# Side-chain replacements in a minibinder against UPF0346 protein BA_2302

Target, UPF0346 protein BA_2302/GBAA_2302/BAS2147 (possibly a single domain of it): MKKTFYHYMMKHRAALFSNEISNLAEAMYDDLSFPKQSEDYDEISSYLELSGMLESMSIFDEAWDLYIQDR

Starting minibinder, 82 residues: SPRVEALKQELIAKVRKWIEDEFGKGLDQSDIDDWVAVAVSNIDEFIKLNGGTVNQAQMDGLFEAIQAKFGRVIREFIADNQ

The predicted pose of the binder on its target:
């Protein structure tokens, strides 16, 4: 299966112990408009900034780094 | 601790088998490996939160919690990727 950032993040919804990454994953899941097929950092970053989904973009950068390491 | 590591590895094996038995038709092997990796992270966090020690009863309870949470999330994941 193709591993997009969205696909990677949906697995973090299984966290038993809530954290900033799992909270981001839940917020992404609840957003029907999220660009699920994008693999472009700048596109997703701009989307998240404009949506106001995150209080701080550092959480997205951390999640993105994990995604790149695991890909 | 060798005892803690043995309990951890036993639980990981139980989780992998449970995912394979319950969801193997809906997931490819790469997805199964990823879900097991997520479970390992949860088990490690549980052990850390308990000061680096656990007993069998705590690991049994953790397995039940994993089945409840992962079961729902994996089913949603499979449904979304059909």
């Amino acid at each position: 299966m193709k591993k997009t950032f969205y696909h990677y993040m949906m697995k973090h919804r299984a966290a038993l112990f809530s954290n900033e990454i799992s909270n981001l994953a839940e917020a992404m899941y609840d957003d029907l408009s999220f660009p699920k097929q994008s693999e472009d950092y700048d596109e997703i970053s701009s989307y998240l900034e404009l949506s106001g989904m995150l209080e701080s973009m550092s959480i997205f950068d951390e999640a993105w780094d994990l995604y790149i390491q695991d890909r | 601790s060798p005892r803690v590591e043995a309990l951890k590895q036993e639980l990981i094996a139980k989780v992998r088998k449970w995912i394979e038995d319950e969801f193997g038709k809906g997931l490819d092997q790469s997805d199964i490996d990823d879900w097991v990796a997520v479970a390992v992270s949860n088990i490690d966090e549980f052990i850390k939160l308990n000061g680096g020690t656990v007993n069998q009863a705590q690991m049994d309870g953790l397995f039940e919690a994993i089945q409840a949470k992962f079961g729902r999330v994996i089913r949603e994941f499979i449904a979304d990727n059909q």

The site centers on a helical stretch of the target, including His7, Met10, Lys11, Arg13 and Ala14, and the following loop of Ala15, Leu16 and Phe17. Together with nearby target Lys3, these residues offer positive charges, nonpolar surfaces and exposed backbone. The binder faces them with its second and third helices.

All structures and outcomes here are computed, so each statement about binding is a prediction from a modelled interface, not a measurement. Each trial makes replacements in the parent, the best binder so far, and is compared with it.

Trial 1. Ile66 to Leu and Lys69 to Gln, both in helix 3, leave predicted binding about unchanged. Leu66 rests against target Leu16, which isoleucine only grazes. Gln69 keeps lysine's contacts with target Ala14, Leu16 and the Ala15 backbone, and adds a hydrogen bond to the Arg13 backbone. The added contacts bring no clear benefit, and the starting design remains the parent.

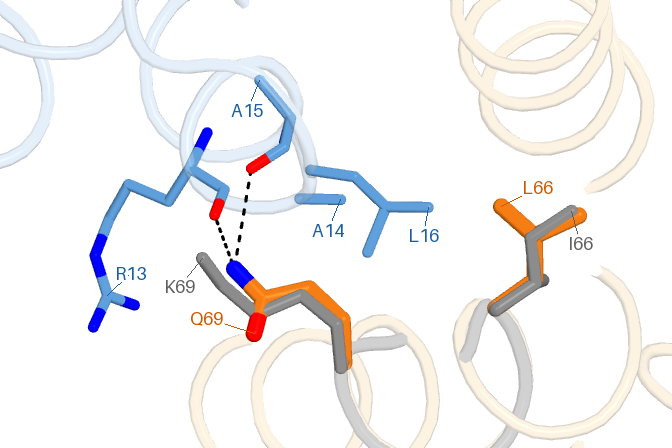
Lys69 to Gln and Ile66 to Leu beside target Arg13, Ala14, Ala15 and Leu16, with old side chains gray, new ones orange and target residues blue. Here and below, any dashes link polar atoms that lie close in one sampled model; the text goes by what most predictions agree on, which may be fewer bonds.

Trial 2. With Asp33 to Asn and Trp35 to Phe in helix 2, the modelled interface improves. Position 33 has no stable target contact in either form, and Phe35 lies against target Lys11 and Ala14 as tryptophan does. Elsewhere, binder Ser30 gains a hydrogen bond to target Lys3 and binder Asp31 settles against target Lys11, although binder Asp34 nears the like-charged target Asp70. The smaller ring may fit better, or removing a charge may help indirectly; the trial cannot separate the two. Both replacements are carried forward.

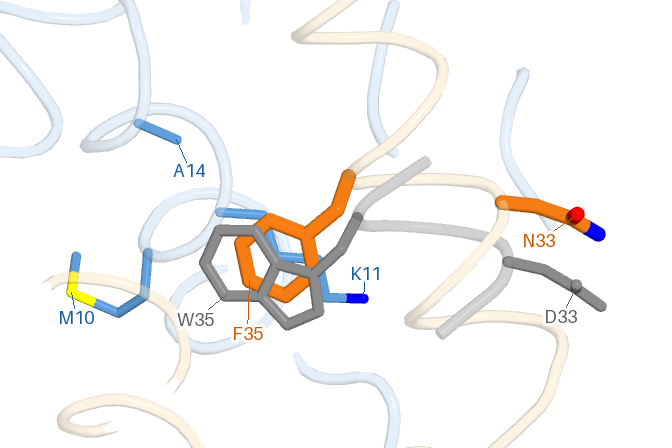
Trp35 to Phe and Asp33 to Asn, shown with target Met10, Lys11 and Ala14.

Trial 3. Glu45 to Lys in helix 2 ranks about level with the new parent. Either side chain lies against target Phe17, suggesting that this contact uses the aliphatic stem more than the terminal charge. Binder Asn42 also gains contact with target Phe17, including a backbone hydrogen bond, but the parent is retained.

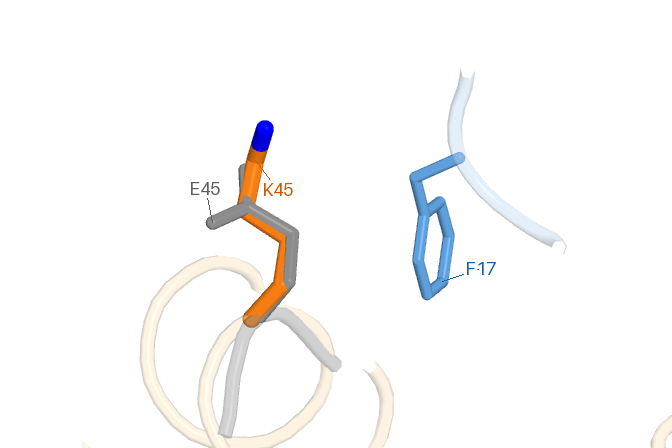
Glu45 to Lys beside target Phe17.

Trial 4. Leu49 to Phe, further along helix 2, makes little difference to predicted binding. Both residues meet target Phe17, and small gains and losses of contact occur elsewhere. An aromatic partner for that target ring appears to offer no advantage over an aliphatic one, and Leu49 stays.

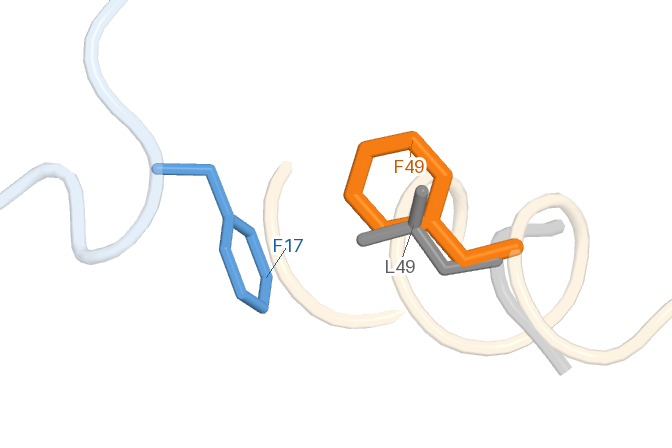
Leu49 to Phe next to target Phe17.

Trial 5. Val73 to Phe in helix 3 scores far below the parent. The ring touches target Arg13 and Ala14, as valine does, but the surrounding contacts shift. Binder Val38 moves from target Ala14 to Ala15, and binder Phe77 loses target His7. A plausible reading is that the helices approach too closely here to accommodate a ring without displacing its neighbors. Val73 is kept.

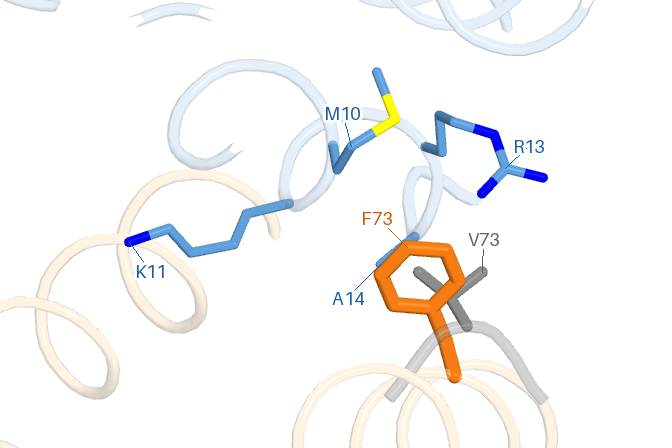
Val73 to Phe with target Met10, Lys11, Arg13 and Ala14.

Trial 6. Val73 to Tyr ranks lower than the parent. Tyrosine also keeps the contacts with target Arg13 and Ala14, and binder Val38 again leaves target Ala14, consistent with crowding by a large side chain. Binder Phe77 holds on to target His7 this time, though the contacts do not establish why the penalty is smaller than with phenylalanine. The parent stands.

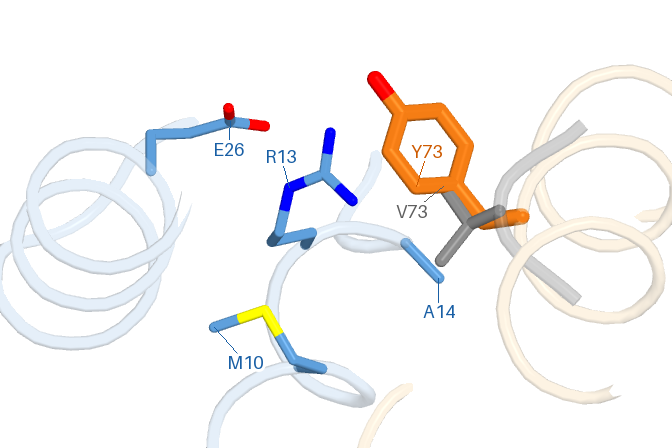
Val73 to Tyr with target Met10, Arg13, Ala14 and Glu26.

Trial 7. Ser30 to Trp in helix 2, combined with Phe77 to Thr in helix 3, greatly reduces predicted binding. Position 30 trades its hydrogen bond to target Lys3 for contact with target Arg71. Phe77 spans target Met1, His7, Met10 and Lys11, whereas the short threonine makes no lasting contact, and binder Asn81 loses its hydrogen bond to target His7. Uncovering this patch is a likely cost, but either replacement may contribute. Neither is kept.

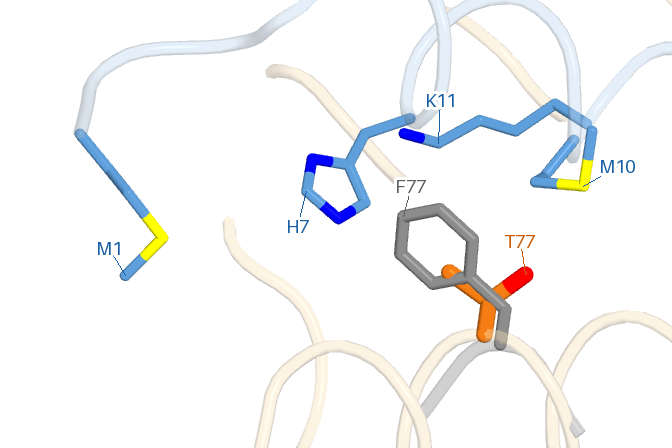
Phe77 to Thr beside target Met1, His7, Met10 and Lys11.

Trial 8. With Val73 to Asp and Asn81 to Gln in helix 3, the modelled interface deteriorates sharply. Asp73 retains target Ala14 but loses Arg13, and binder Lys69 loses its hydrogen bond to the target Ala15 backbone. Gln81 preserves the hydrogen bond to target His7 and lies against that residue in place of Met1. Partly burying a carboxylate in valine's position could be costly, although the paired change leaves this unproven. The pair is discarded.

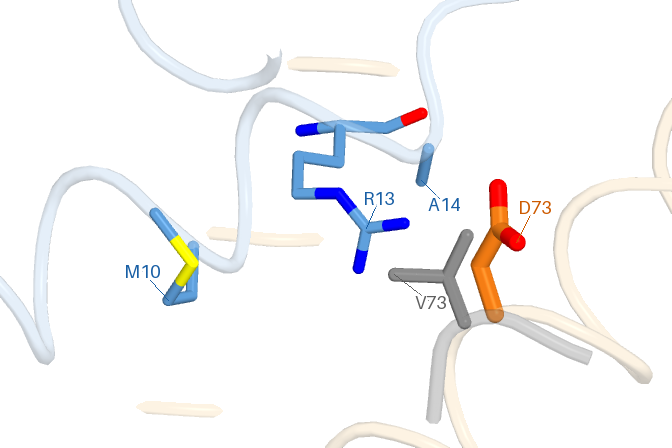
Val73 to Asp beside target Met10, Arg13 and Ala14.

Trial 9. Phe35 to Gln in helix 2 is computed to be strongly unfavorable. The ring sits against target Lys11 and Ala14, while glutamine scarcely reaches either. Binder Asp31 also loses its salt bridge to target Lys11, and new hydrogen bonds elsewhere do not compensate. The ring probably gives the lysine stem and alanine methyl group a nonpolar cover that a flexible amide cannot supply. Phe35 remains.

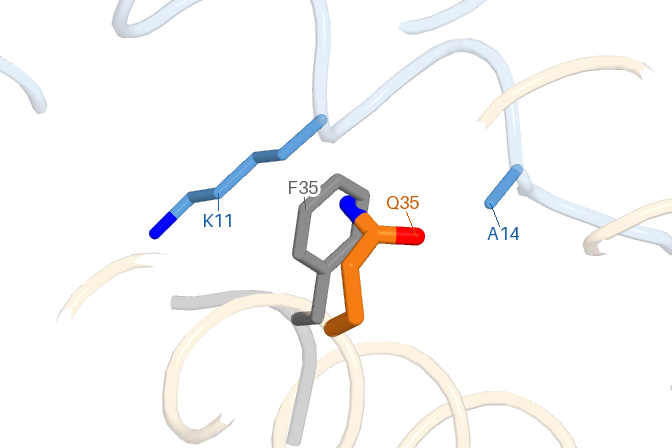
Phe35 to Gln with target Lys11 and Ala14.

Trial 10. Glu76 to Leu in helix 3 scores about the same as the parent. The salt bridge to target Arg13 disappears, and leucine only brushes target Arg13 and Tyr29. The ion pair thus seems to contribute little overall, as is common where water competes for charged groups. The parent keeps Glu76.

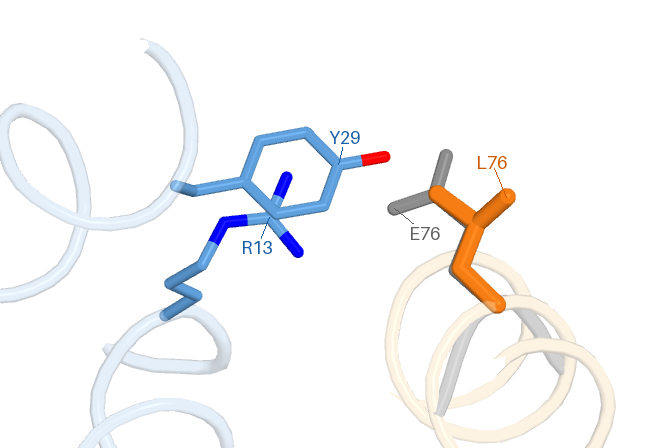
Glu76 to Leu near target Arg13 and Tyr29.

Trial 11. After Ile66 to Arg and Asn81 to Phe in helix 3, predicted binding is essentially unchanged. Arg66 makes fuller contact with target Leu16 than isoleucine does. Phe81 gives up the hydrogen bond to target His7 and spreads over target Met1, Tyr6, His7 and Met10, while binder Lys69 loses contact with target Ala14. Gains and losses may offset each other, and neither replacement is adopted.

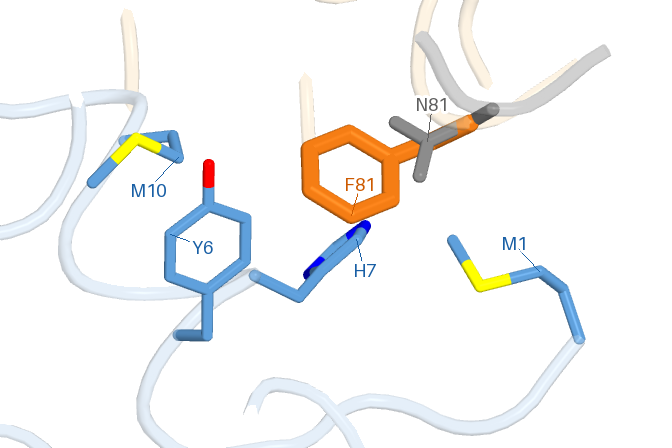
Asn81 to Phe with target Met1, Tyr6, His7 and Met10.

Trial 12. Phe77 to Ser reduces predicted binding. Serine keeps none of the ring's contacts with target Met1, His7, Met10 and Lys11. Binder Phe35 also loses target Ala14, and binder Asn81 loses its hydrogen bond to target His7. This replacement isolates position 77 and supports the inference that the patch favors a large nonpolar partner. It does not reveal whether threonine or Trp30 accounts for the larger drop in trial 7. Phe77 is retained.

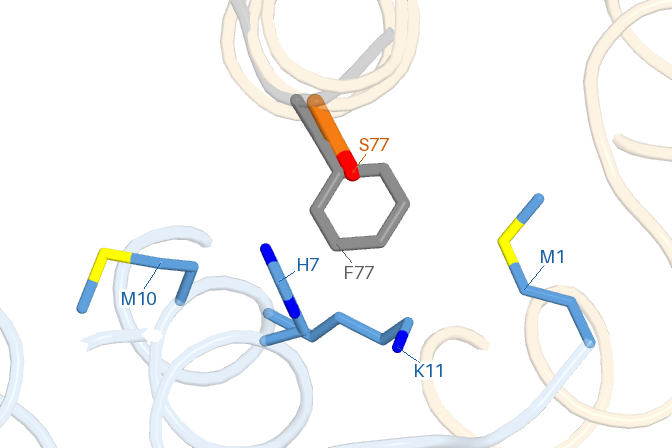
Phe77 to Ser beside target Met1, His7, Met10 and Lys11.

Trial 13. Ser30 to Asp in helix 2 is computed to be roughly neutral. Serine's hydrogen bond to target Lys3 gives way to marginal contact with target Lys3 and Lys11. The added negative charge forms no salt bridge with either lysine, and the original hydrogen bond appears dispensable. The parent is unchanged.

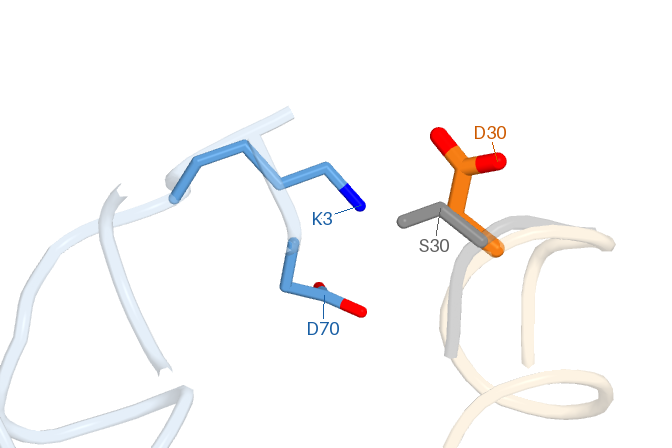
Ser30 to Asp with target Lys3 and Asp70.

Trial 14. Asn42 to Trp in helix 2 scores below the parent. Asparagine touches target Ala15 and Leu16 and hydrogen-bonds to the Leu16 backbone. Tryptophan extends the contact to target Phe17 but forfeits that bond, while binder Phe35 and Val38 lose target Ala14 and His12, respectively. Added bulk apparently does not make up for a compact polar fit against the loop, and the replacement is dropped.

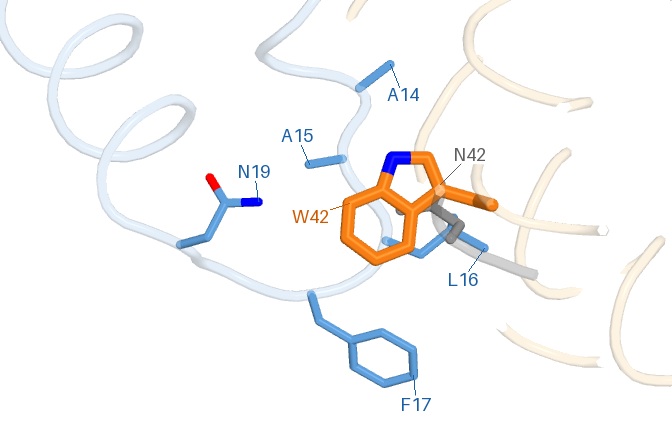
Asn42 to Trp with target Ala14, Ala15, Leu16, Phe17 and Asn19.

Trial 15. Asn42 to Asp ranks higher than the parent. Aspartate keeps asparagine's contacts with target Ala15 and Leu16, adds Phe17, and hydrogen-bonds to the backbone of both Leu16 and Phe17. Binder Val38 and Ile66 also close onto target Ala15 and Leu16, respectively. A carboxylate is well suited to accept bonds from a loop's exposed backbone NH groups. Because asparagine reaches the target Phe17 backbone in trial 3 without a clear gain, the charge of the acceptor may matter here. Asp42 is carried forward.

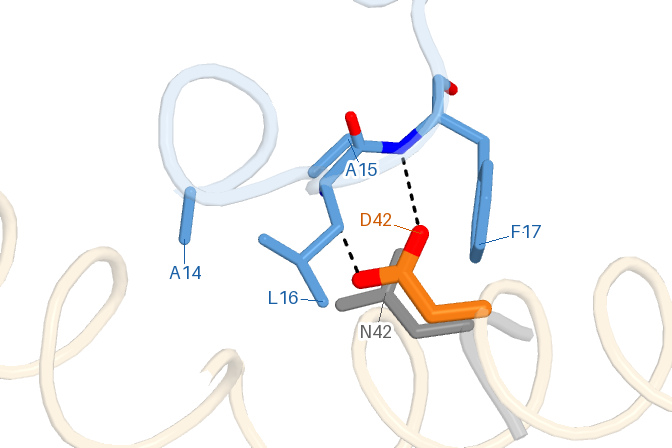
Asn42 to Asp with target Ala14, Ala15, Leu16 and Phe17.

Trial 16. Glu45 to Asn in helix 2 and Leu62 to Asp in helix 3 together rank alongside the new parent. Asn45 maintains the contact with target Phe17, again suggesting a tolerant position. Leu62 only skims target Leu16 and Phe17, so little interface is lost when aspartate fails to engage them. Neither replacement is retained.

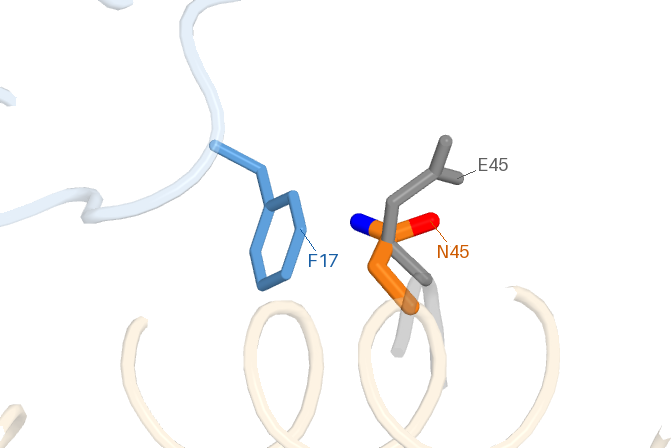
Glu45 to Asn beside target Phe17.

Trial 17. With Ala65 to Lys and Asn81 to Leu in helix 3, the modelled interface neither improves nor deteriorates appreciably. Lys65 lies against target Leu16, which alanine hardly reaches. Leu81 keeps contact with target His7 and adds Met1, but cannot form asparagine's hydrogen bond. As in trial 11, more nonpolar contact at the margins brings no net gain, and the parent stays.

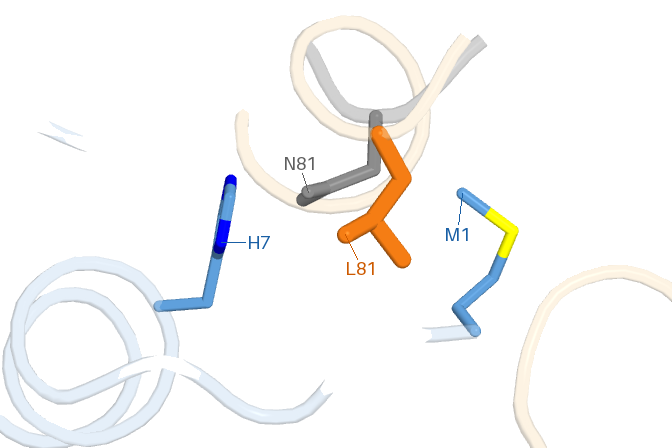
Asn81 to Leu near target Met1 and His7.

Trial 18. Phe46 to Tyr in helix 2 leaves predicted binding much as it is. Both rings rest against target Phe17, and the added hydroxyl finds no hydrogen-bond partner on the target, which may explain its lack of effect. Phe46 is kept.

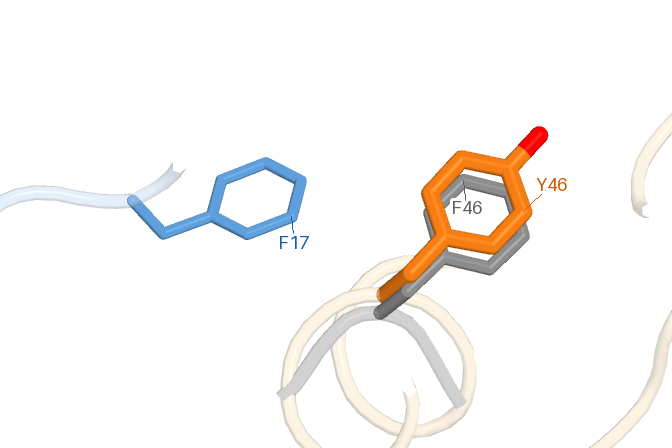
Phe46 to Tyr next to target Phe17.

The best design overall comes from trial 15 and carries Asp33 to Asn, Trp35 to Phe and Asn42 to Asp. It ranks far higher than the starting design, and its interface is predicted with confidence.

Final sequence: SPRVEALKQELIAKVRKWIEDEFGKGLDQSDINDFVAVAVSDIDEFIKLNGGTVNQAQMDGLFEAIQAKFGRVIREFIADNQ

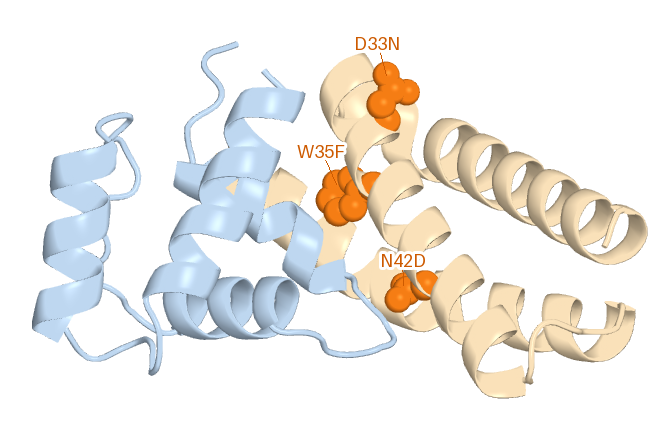
The whole final complex, with the target pale blue, the binder pale orange and the side chains that differ from the start as orange spheres.

The predictions favor a binder that covers the target helix with closely fitted nonpolar side chains and meets the adjoining loop with a compact hydrogen-bond acceptor. Binder positions 35, 42, 73 and 77 appear to carry the interface. Phenylalanine suits position 35, over target Lys11 and Ala14, and position 77, over target His7, Met10 and Lys11. Position 73 favors a small hydrophobic residue, valine, against target Arg13 and Ala14. Position 42 favors aspartate facing the backbone of target Leu16 and Phe17, the only gain traced to a single replacement.

Around this core, binder Asp28, Asp31 and Asp34 form modelled salt bridges with the target's Lys3 and Lys11 patch, though no trial tests them directly. Binder positions 45, 46 and 49, around target Phe17, tolerate the replacements tried without benefiting, as does position 76. The predictions argue against glutamine at binder position 35, small polar residues at 77, tryptophan at 42, and aromatic rings or, less certainly, a negative charge at 73.